The target was the phage tail assembly chaperone-like domain-containing protein from Desulfovibrio.

Target sequence, possibly a single domain: MSCHVLCNAAGDIEMWDAQPFPGSTLVDYEVVRGWDGKPYKAGEEPPRPVEAFFEALRASRDARLAATDKYMLADYPISEDNLALVKEYRAALRDLPEQPGAPWDGGGEVTPWPIMPEV

Starting nanobody, numbered sequentially and not by an antibody scheme: QVQLVESGGGLVQPGGSLRLSCAASGFYFLAYFMYWVRQPPGKGLEWVSGIPPDGRLTIYADSVEGRFTIIRDNDKKMVYLQMTSLKTEDTAVYYCAKGSSSSSESGFDYEGQGTQVTVSS

Predicted structure:
Amino acid sequence: MSCHVLCNAAGDIEMWDAQPFPGSTLVDYEVVRGWDGKPYKAGEEPPRPVEAFFEALRASRDARLAATDKYMLADYPISEDNLALVKEYRAALRDLPEQPGAPWDGGGEVTPWPIMPEV
Amino acid sequence: QVQLVESGGGLVQPGGSLRLSCAASGFYFLAYFMYWVRQPPGKGLEWVSGIPPDGRLTIYADSVEGRFTIIRDNDKKMVYLQMTSLKTEDTAVYYCAKGSSSSSESGFDYEGQGTQVTVSS
Repeated sequence: MSCHVLCNAAGDIEMWDAQPFPGSTLVDYEVVRGWDGKPYKAGEEPPRPVEAFFEALRASRDARLAATDKYMLADYPISEDNLALVKEYRAALRDLPEQPGAPWDGGGEVTPWPIMPEV
Repeated sequence: QVQLVESGGGLVQPGGSLRLSCAASGFYFLAYFMYWVRQPPGKGLEWVSGIPPDGRLTIYADSVEGRFTIIRDNDKKMVYLQMTSLKTEDTAVYYCAKGSSSSSESGFDYEGQGTQVTVSS
């Protein structure tokens, strides 16, 4: 199996395709995406440090929950509609570690965070 | 009251293409993973594809990888499944599902009637 790749100075694959493109090199392997969304030679994708990434994911998720704790106070000035959106956002944060593909990169840029509502 | 309304199914020949649509309402769409699942005739539900809230890391069952593309439109609260190179084994009722960590046998919640896809010569 073969494809054409372009690597950066560190040797990381930046682009790949079945057809040649400017700067590309023909290689005798296929390219796959690893857990972090980055391309690798098939079979060389890094192992996921699952337990450590779950701990980091849950810690980062808890920080995001805490940033919305003020909206849960009984006397906080927030509309009923906006409060409902925040409650759903919080539920989705609590559910995130259970979604397929978890723990991704452990709460980093690859982690597909729920989108905070505008309140 | 969560609502997921599927459409776009039909009868196609092997090798054909279809695009399924799912209109979502009644929940905060931007919080959730969205999925397509299917039920082939006489079989249980099988997971097909998933897309996270930001749309970046789409995931697919091995049997459909390279042939199906999941897309979401967060402004319109729509999910799509673009299917190409359809095979007879893709025949099923297709459901749109909202992500859930909890209680369902399959790990996701679906509410709609589904849309029938039939791939037959």

All structures and binding outcomes described here were predicted by a model, and none was measured.

## Trial 1: Positions 27, 53 and 101

Three substitutions were made in the starting nanobody: Phe27 to Asn in CDR1, Pro53 to Val in CDR2 and Ser101 to Tyr in CDR3. Computed binding went down sharply, so the parent sequence was kept. Phe27 had grazed target Glu88, Pro53 had rested on target Pro114, and Ser101 had hydrogen-bonded to target Asp95. The variant could not be placed reliably, and no single change could be blamed.

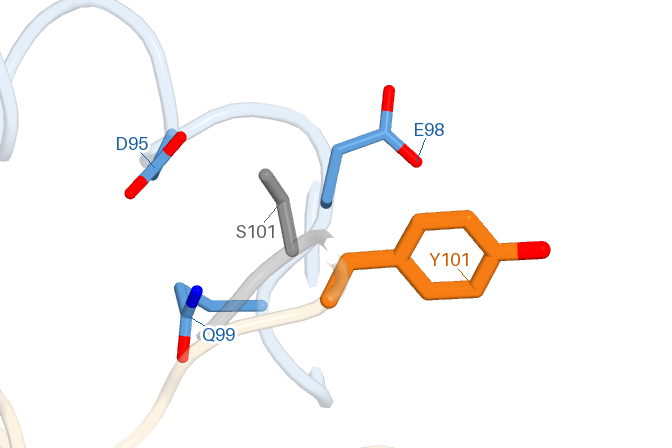
Ser101 to Tyr, overlaid on the parent's pose near target Asp95, Glu98 and Gln99, with the old side chain gray, the new one orange and target residues blue. Dashes in these pictures mark polar contacts in a single prediction; the text counts only contacts that most of the models share.

## Trial 2: Position 106

Ser106 to Tyr, in CDR3, left computed binding essentially unchanged and was not adopted. Neither residue made a lasting contact with the target, which probably explains why adding a large ring mattered so little.

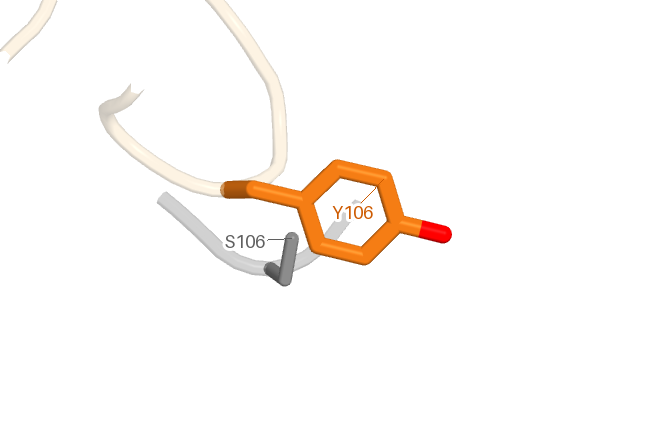
Ser106 to Tyr, with no target residue near enough to draw.

## Trial 3: Positions 33 and 106

Phe33 to Ile, in CDR1, was paired with Ser106 to Tyr. Computed binding went up, and both entered the parent sequence. Phe33 had lain against target Leu96, Gln99, Trp104 and Pro112; isoleucine kept Gln99 and Pro112, while Tyr106 brushed target Pro100.

Elsewhere, binder Pro53 reached target Pro112 and binder Ser100 gained a backbone hydrogen bond to target Gln99, though binder Arg56 lost its bond to target Glu109. Since Tyr106 alone had been neutral, the likelier cause was the smaller Ile33, which may have let neighboring loops settle closer.

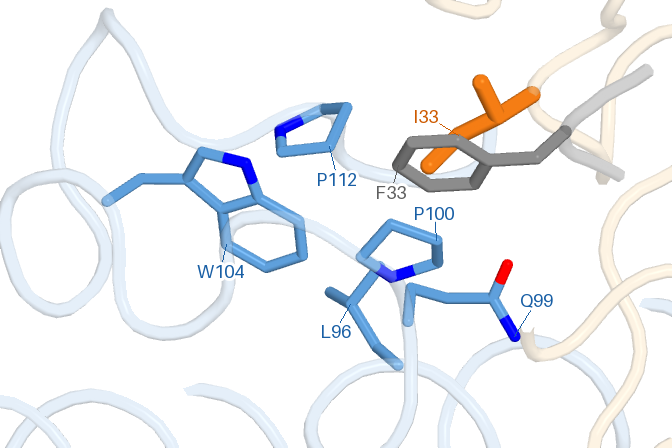
Phe33 to Ile among target Leu96, Gln99, Trp104 and Pro112.

## Trial 4: Positions 31 and 107

With Ala31 to His in CDR1 and Gly107 to Glu in CDR3, computed binding went down steeply, and neither was kept. Ala31 had sat lightly against target Glu88, Tyr89, Ala92, Pro114 and Ile115, while the Gly107 backbone had bonded to target Gln99. No dependable complex emerged. Histidine may have been too bulky, or replacing the flexible glycine may have strained its loop.

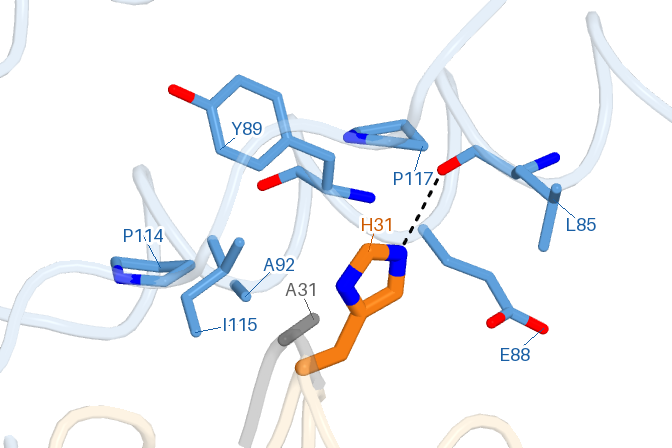
Ala31 to His beside target Glu88, Tyr89, Ala92, Pro114 and Ile115.

## Trial 5: Position 35

Tyr35 to Val, on the strand following CDR1, sent computed binding far down and was dropped. The tyrosine had hydrogen-bonded to target Gln99 and leaned on target Pro100, and without it the model found no convincing arrangement. Valine has no hydroxyl and was probably too short to reach either partner.

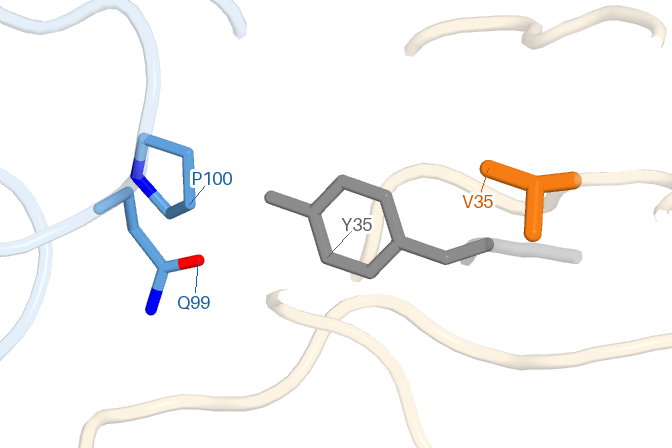
Tyr35 to Val with target Gln99 and Pro100.

## Trial 6: Positions 27, 52 and 99

This trial combined Phe27 to Met, Pro52 to Ala and Gly99 to Thr, one in each CDR. Computed binding went up, and the variant became the parent sequence. Met27 skimmed target Glu88 and Ala52 lay against target Pro112, as their predecessors had. Thr99 pressed on target Gln99, which glycine had hardly reached, but that new contact did not establish which substitution had helped.

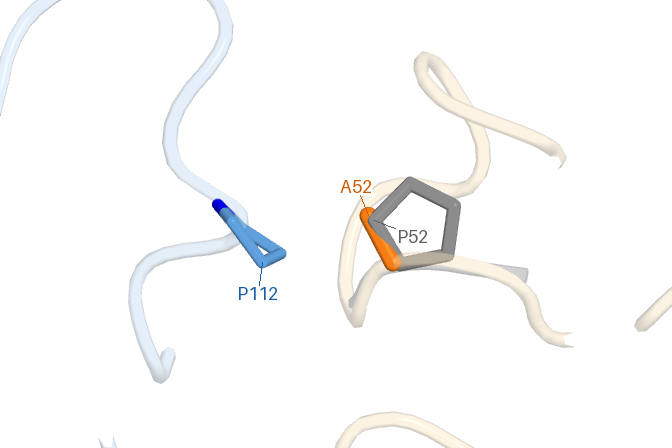
Pro52 to Ala next to target Pro112.

## Trial 7: Position 59

After Ile59 to Asp, just beyond CDR2, computed binding went down a long way, so isoleucine stayed. Ile59 had no persistent target contact in the parent sequence, whereas aspartate formed a salt bridge with target Lys38 in a different binding pose. The charge pair apparently did not make up for leaving the earlier arrangement.

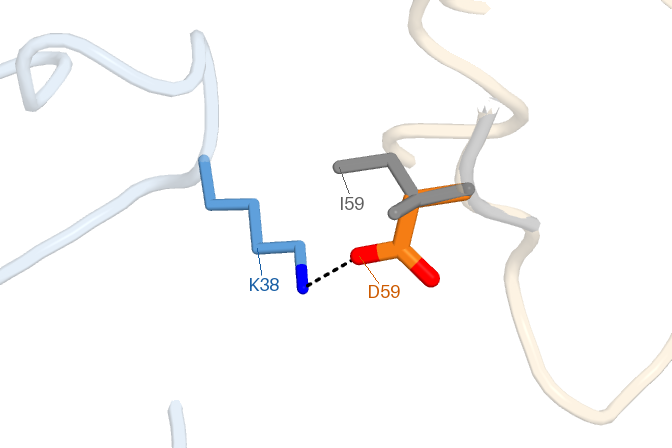
Ile59 to Asp near target Lys38, with the old binder overlaid on the new pose.

## Trial 8: Position 56

Arg56 to His, in CDR2, moved computed binding up and was carried forward. Arginine had by then only grazed target Glu109. Histidine hydrogen-bonded to the backbone of target Glu109 and Val110 and also nestled against Val110. Its compact polar ring seemed well matched to this stretch of exposed backbone, enough to outweigh the loss of the bond from binder Ser100 to target Gln99.

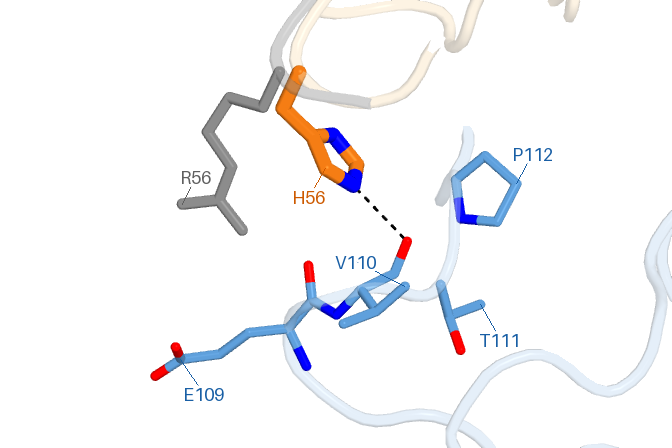
Arg56 to His along target Glu109, Val110, Thr111 and Pro112.

## Trial 9: Position 56

His56 to Gln drove computed binding down heavily, and histidine was retained. Glutamine kept neither the bonds to the target backbone nor the packing against target Val110. Because glutamine can also form hydrogen bonds, polarity alone appeared insufficient, and the ring's shape and rigidity probably mattered.

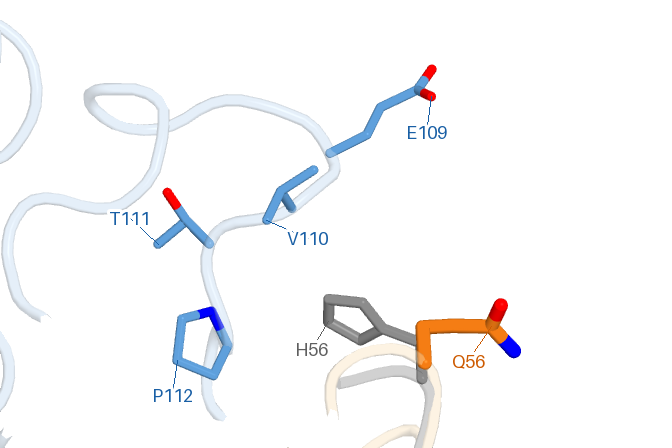
His56 to Gln beside target Glu109 through Pro112.

## Trial 10: Positions 32, 101 and 108

Tyr32 to Lys in CDR1 accompanied Ser101 to Arg and Phe108 to Met in CDR3. Computed binding went down greatly, and all were discarded. Tyr32 had hydrogen-bonded to target Glu88 and covered target Ala92; lysine offered only a salt bridge to Glu88. Arg101 made a backbone bond to target Asp95 and Met108 settled on target Pro100, replacing faint contacts. Losing the tyrosine ring may have outweighed these additions, though this trial did not isolate it.

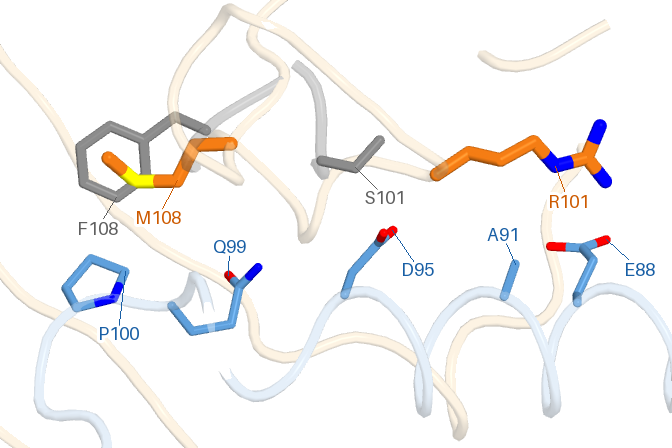
Ser101 to Arg and Phe108 to Met near target Asp95, Gln99 and Pro100, with the old binder overlaid on the new pose.

## Trial 11: Positions 28, 56 and 108

Together, Tyr28 to His, His56 to Arg and Phe108 to Leu took computed binding far down, and the parent sequence stood. The variant had no trustworthy placement. In CDR1, Tyr28 had packed against target Leu85, Glu88, Ile115 and Pro117, with its hydroxyl bonded to the Ile115 backbone, a span that histidine probably could not match. Removing His56 likely added to the cost, while Phe108 had only brushed target Pro100.

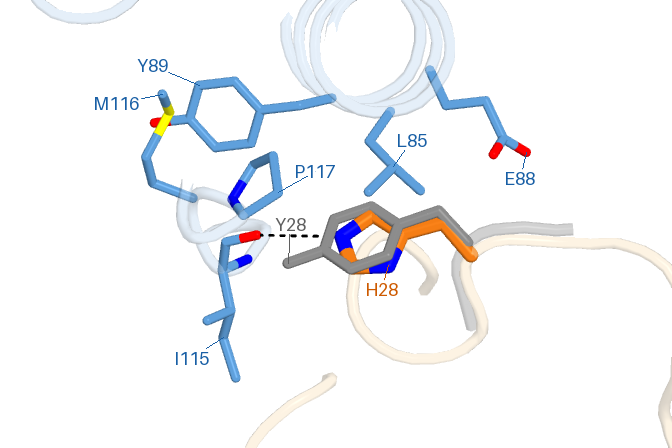
Tyr28 to His among target Leu85, Glu88, Ile115 and Pro117.

## Trial 12: Position 99

Thr99 to Gly restored the starting residue in CDR3. Computed binding went up, giving a new parent sequence. Glycine gave up most of the contact with target Gln99, but binder Ser101 regained its packing and side-chain hydrogen bond with target Asp95. Glycine may have freed the loop to position that serine. In hindsight, the gain in trial 6 probably came from Met27, Ala52 or both.

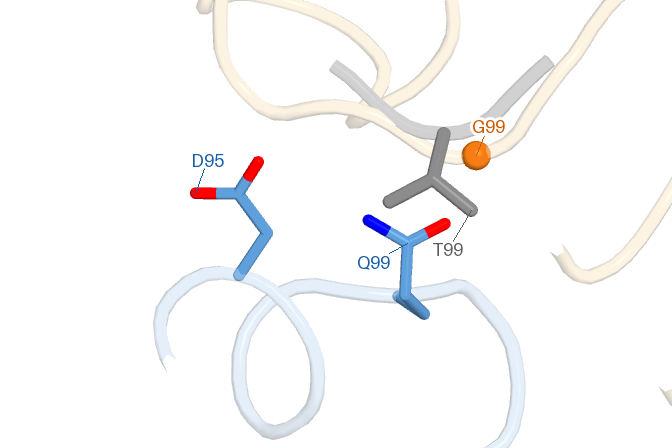
Thr99 to Gly with target Asp95 and Gln99.

## Trial 13: Positions 53 and 99

When Pro53 to Thr was combined with Gly99 to Asp, computed binding went down sharply, and neither was retained. Pro53 had lain along target Pro112, Trp113, Pro114 and Ile115, and Gly99 had just reached target Gln99. The variant's position was uncertain. Threonine may have suited that largely nonpolar strip poorly, or aspartate may have crowded a charge into CDR3.

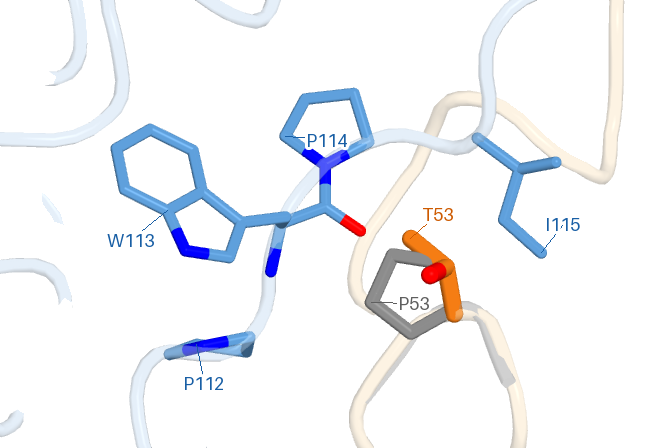
Pro53 to Thr, overlaid on the parent's pose beside target Pro112 through Ile115.

## Trial 14: Position 32

Tyr32 to Ile, made alone, brought computed binding down steeply and was rejected. Tyrosine had hydrogen-bonded to target Glu88 and rested against both Glu88 and Ala92, while isoleucine held no stable contact. This face of the target helix seemed to need the reach and polar tip of tyrosine, which hydrophobic bulk could not replace.

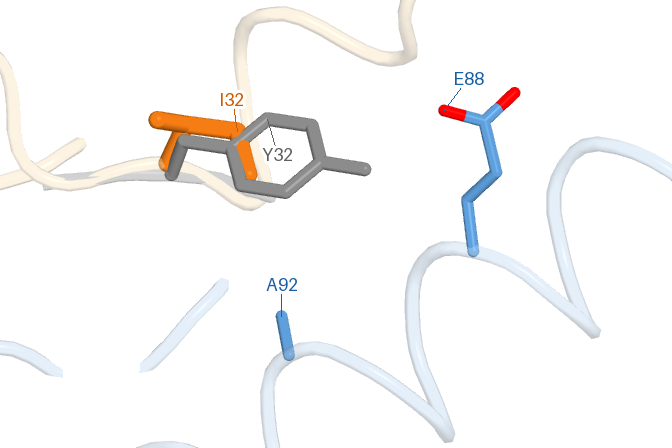
Tyr32 to Ile facing target Glu88 and Ala92.

## Trial 15: Positions 27, 53 and 101

The substitutions were Met27 to Asn, Pro53 to Tyr and Ser101 to Asn. Computed binding went down by a wide margin, leaving the parent sequence in place. As in trial 1, changing these positions gave no reliable complex. Met27 had scarcely met the target, so the likelier causes were disturbing Pro53 along target Pro112 through Ile115, or Ser101 in its bonds to target Asp95.

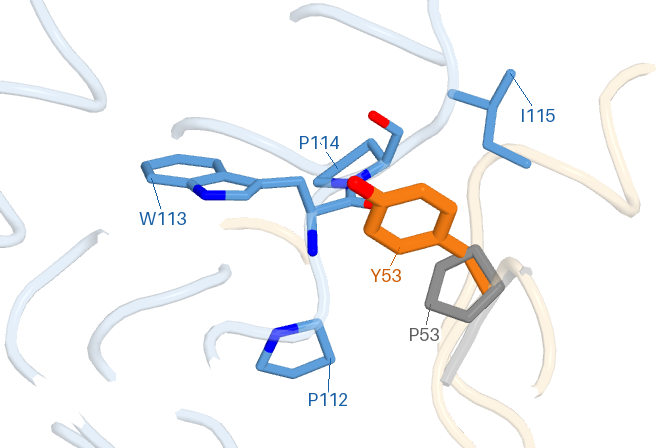
Pro53 to Tyr, overlaid on the parent's pose near target Pro112 through Ile115.

## Trial 16: Positions 52 and 56

Ala52 to Ile and His56 to Val, both in CDR2, pushed computed binding far down and were set aside. The model could not settle on a complex. A valine side chain cannot make histidine's bonds to the backbone of target Glu109 and Val110, and isoleucine may have overfilled the space by target Pro112, where alanine and proline had both fitted.

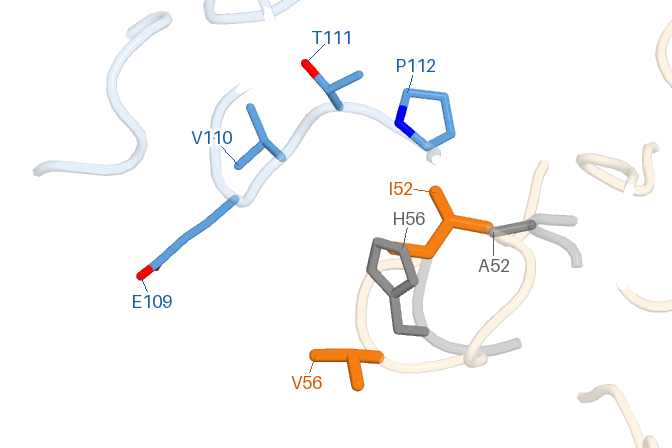
His56 to Val and Ala52 to Ile with target Glu109 through Pro112.

## Trial 17: Positions 28 and 106

With Tyr28 to Ser and Tyr106 to Ser, computed binding went down, and both tyrosines stayed. Ser28 kept the backbone bond and packing with target Glu88 but lost target Leu85, Ile115 and Pro117. Ser106 no longer brushed target Pro100, although binder Phe108 now packed there. Binder Ser101 lost its side-chain bond and packing with target Asp95, and binder Gly107 lost its bond to target Gln99. Trial 2 pointed toward position 28 as the main cause, but the CDR3 losses left room for an effect of position 106.

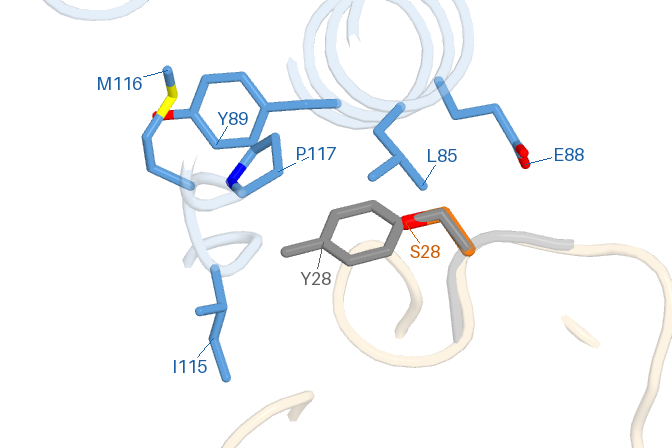
Tyr28 to Ser near target Leu85, Glu88, Ile115 and Pro117.

## Trial 18: Position 31

Ala31 to Val sent computed binding down sharply and was not kept. Valine pressed on target Tyr89, Ala92 and Pro114, which alanine had touched only lightly, and the binder shifted. Its Tyr28 lost the bond to target Ile115, its Tyr32 left target Ala92, and its Ser101 lost the backbone bond to target Asp95. Even two extra methyl groups appeared to wedge the surfaces out of register.

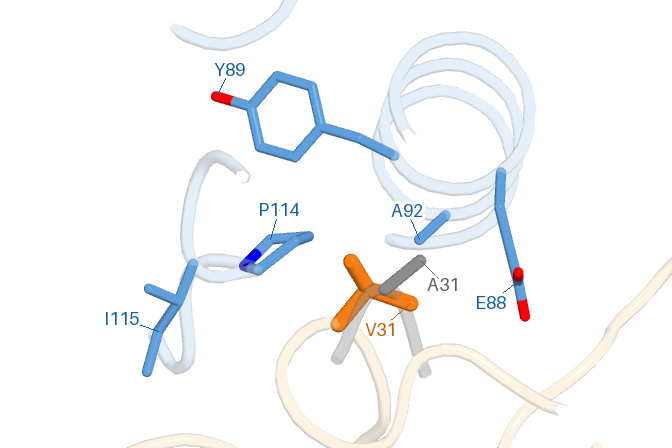
Ala31 to Val against target Tyr89, Ala92 and Pro114.

## The resulting design

The best design was the parent sequence from trial 12, with computed binding far above that of the start. It carried Phe27 to Met, Phe33 to Ile, Pro52 to Ala, Arg56 to His and Ser106 to Tyr.

Final sequence: QVQLVESGGGLVQPGGSLRLSCAASGMYFLAYIMYWVRQPPGKGLEWVSGIAPDGHLTIYADSVEGRFTIIRDNDKKMVYLQMTSLKTEDTAVYYCAKGSSSSSEYGFDYEGQGTQVTVSS

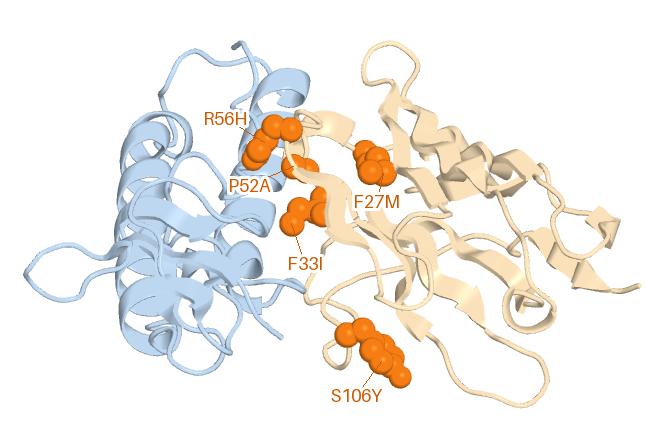
The final complex, with the target pale blue, the binder pale orange and side chains that differ from the start as orange spheres.

## What this target wanted from a binder

The predictions favored tyrosines at binder positions 28, 32 and 35, each combining packing with a hydrogen bond, to the target's Ile115 backbone, Glu88 and Gln99 respectively. Around target Pro112 they favored compact nonpolar side chains, namely binder Ile33, Ala52 and Pro53, although none was tested alone. Binder His56 was preferred to arginine or glutamine for engaging the backbone of target Glu109 and Val110.

Small residues were favored where the fit seemed tight: alanine at binder position 31 and glycine at 99. In the best model, binder Ser101 and Gly107 tied CDR3 to target Asp95 and Gln99.

The predictions argued against replacing the three interface tyrosines, enlarging position 31 or placing aspartate at 59. Val31, Asp59 and Thr99 each made a new or closer contact, yet each gave lower computed binding, so a local gain had to be weighed against what it disturbed elsewhere.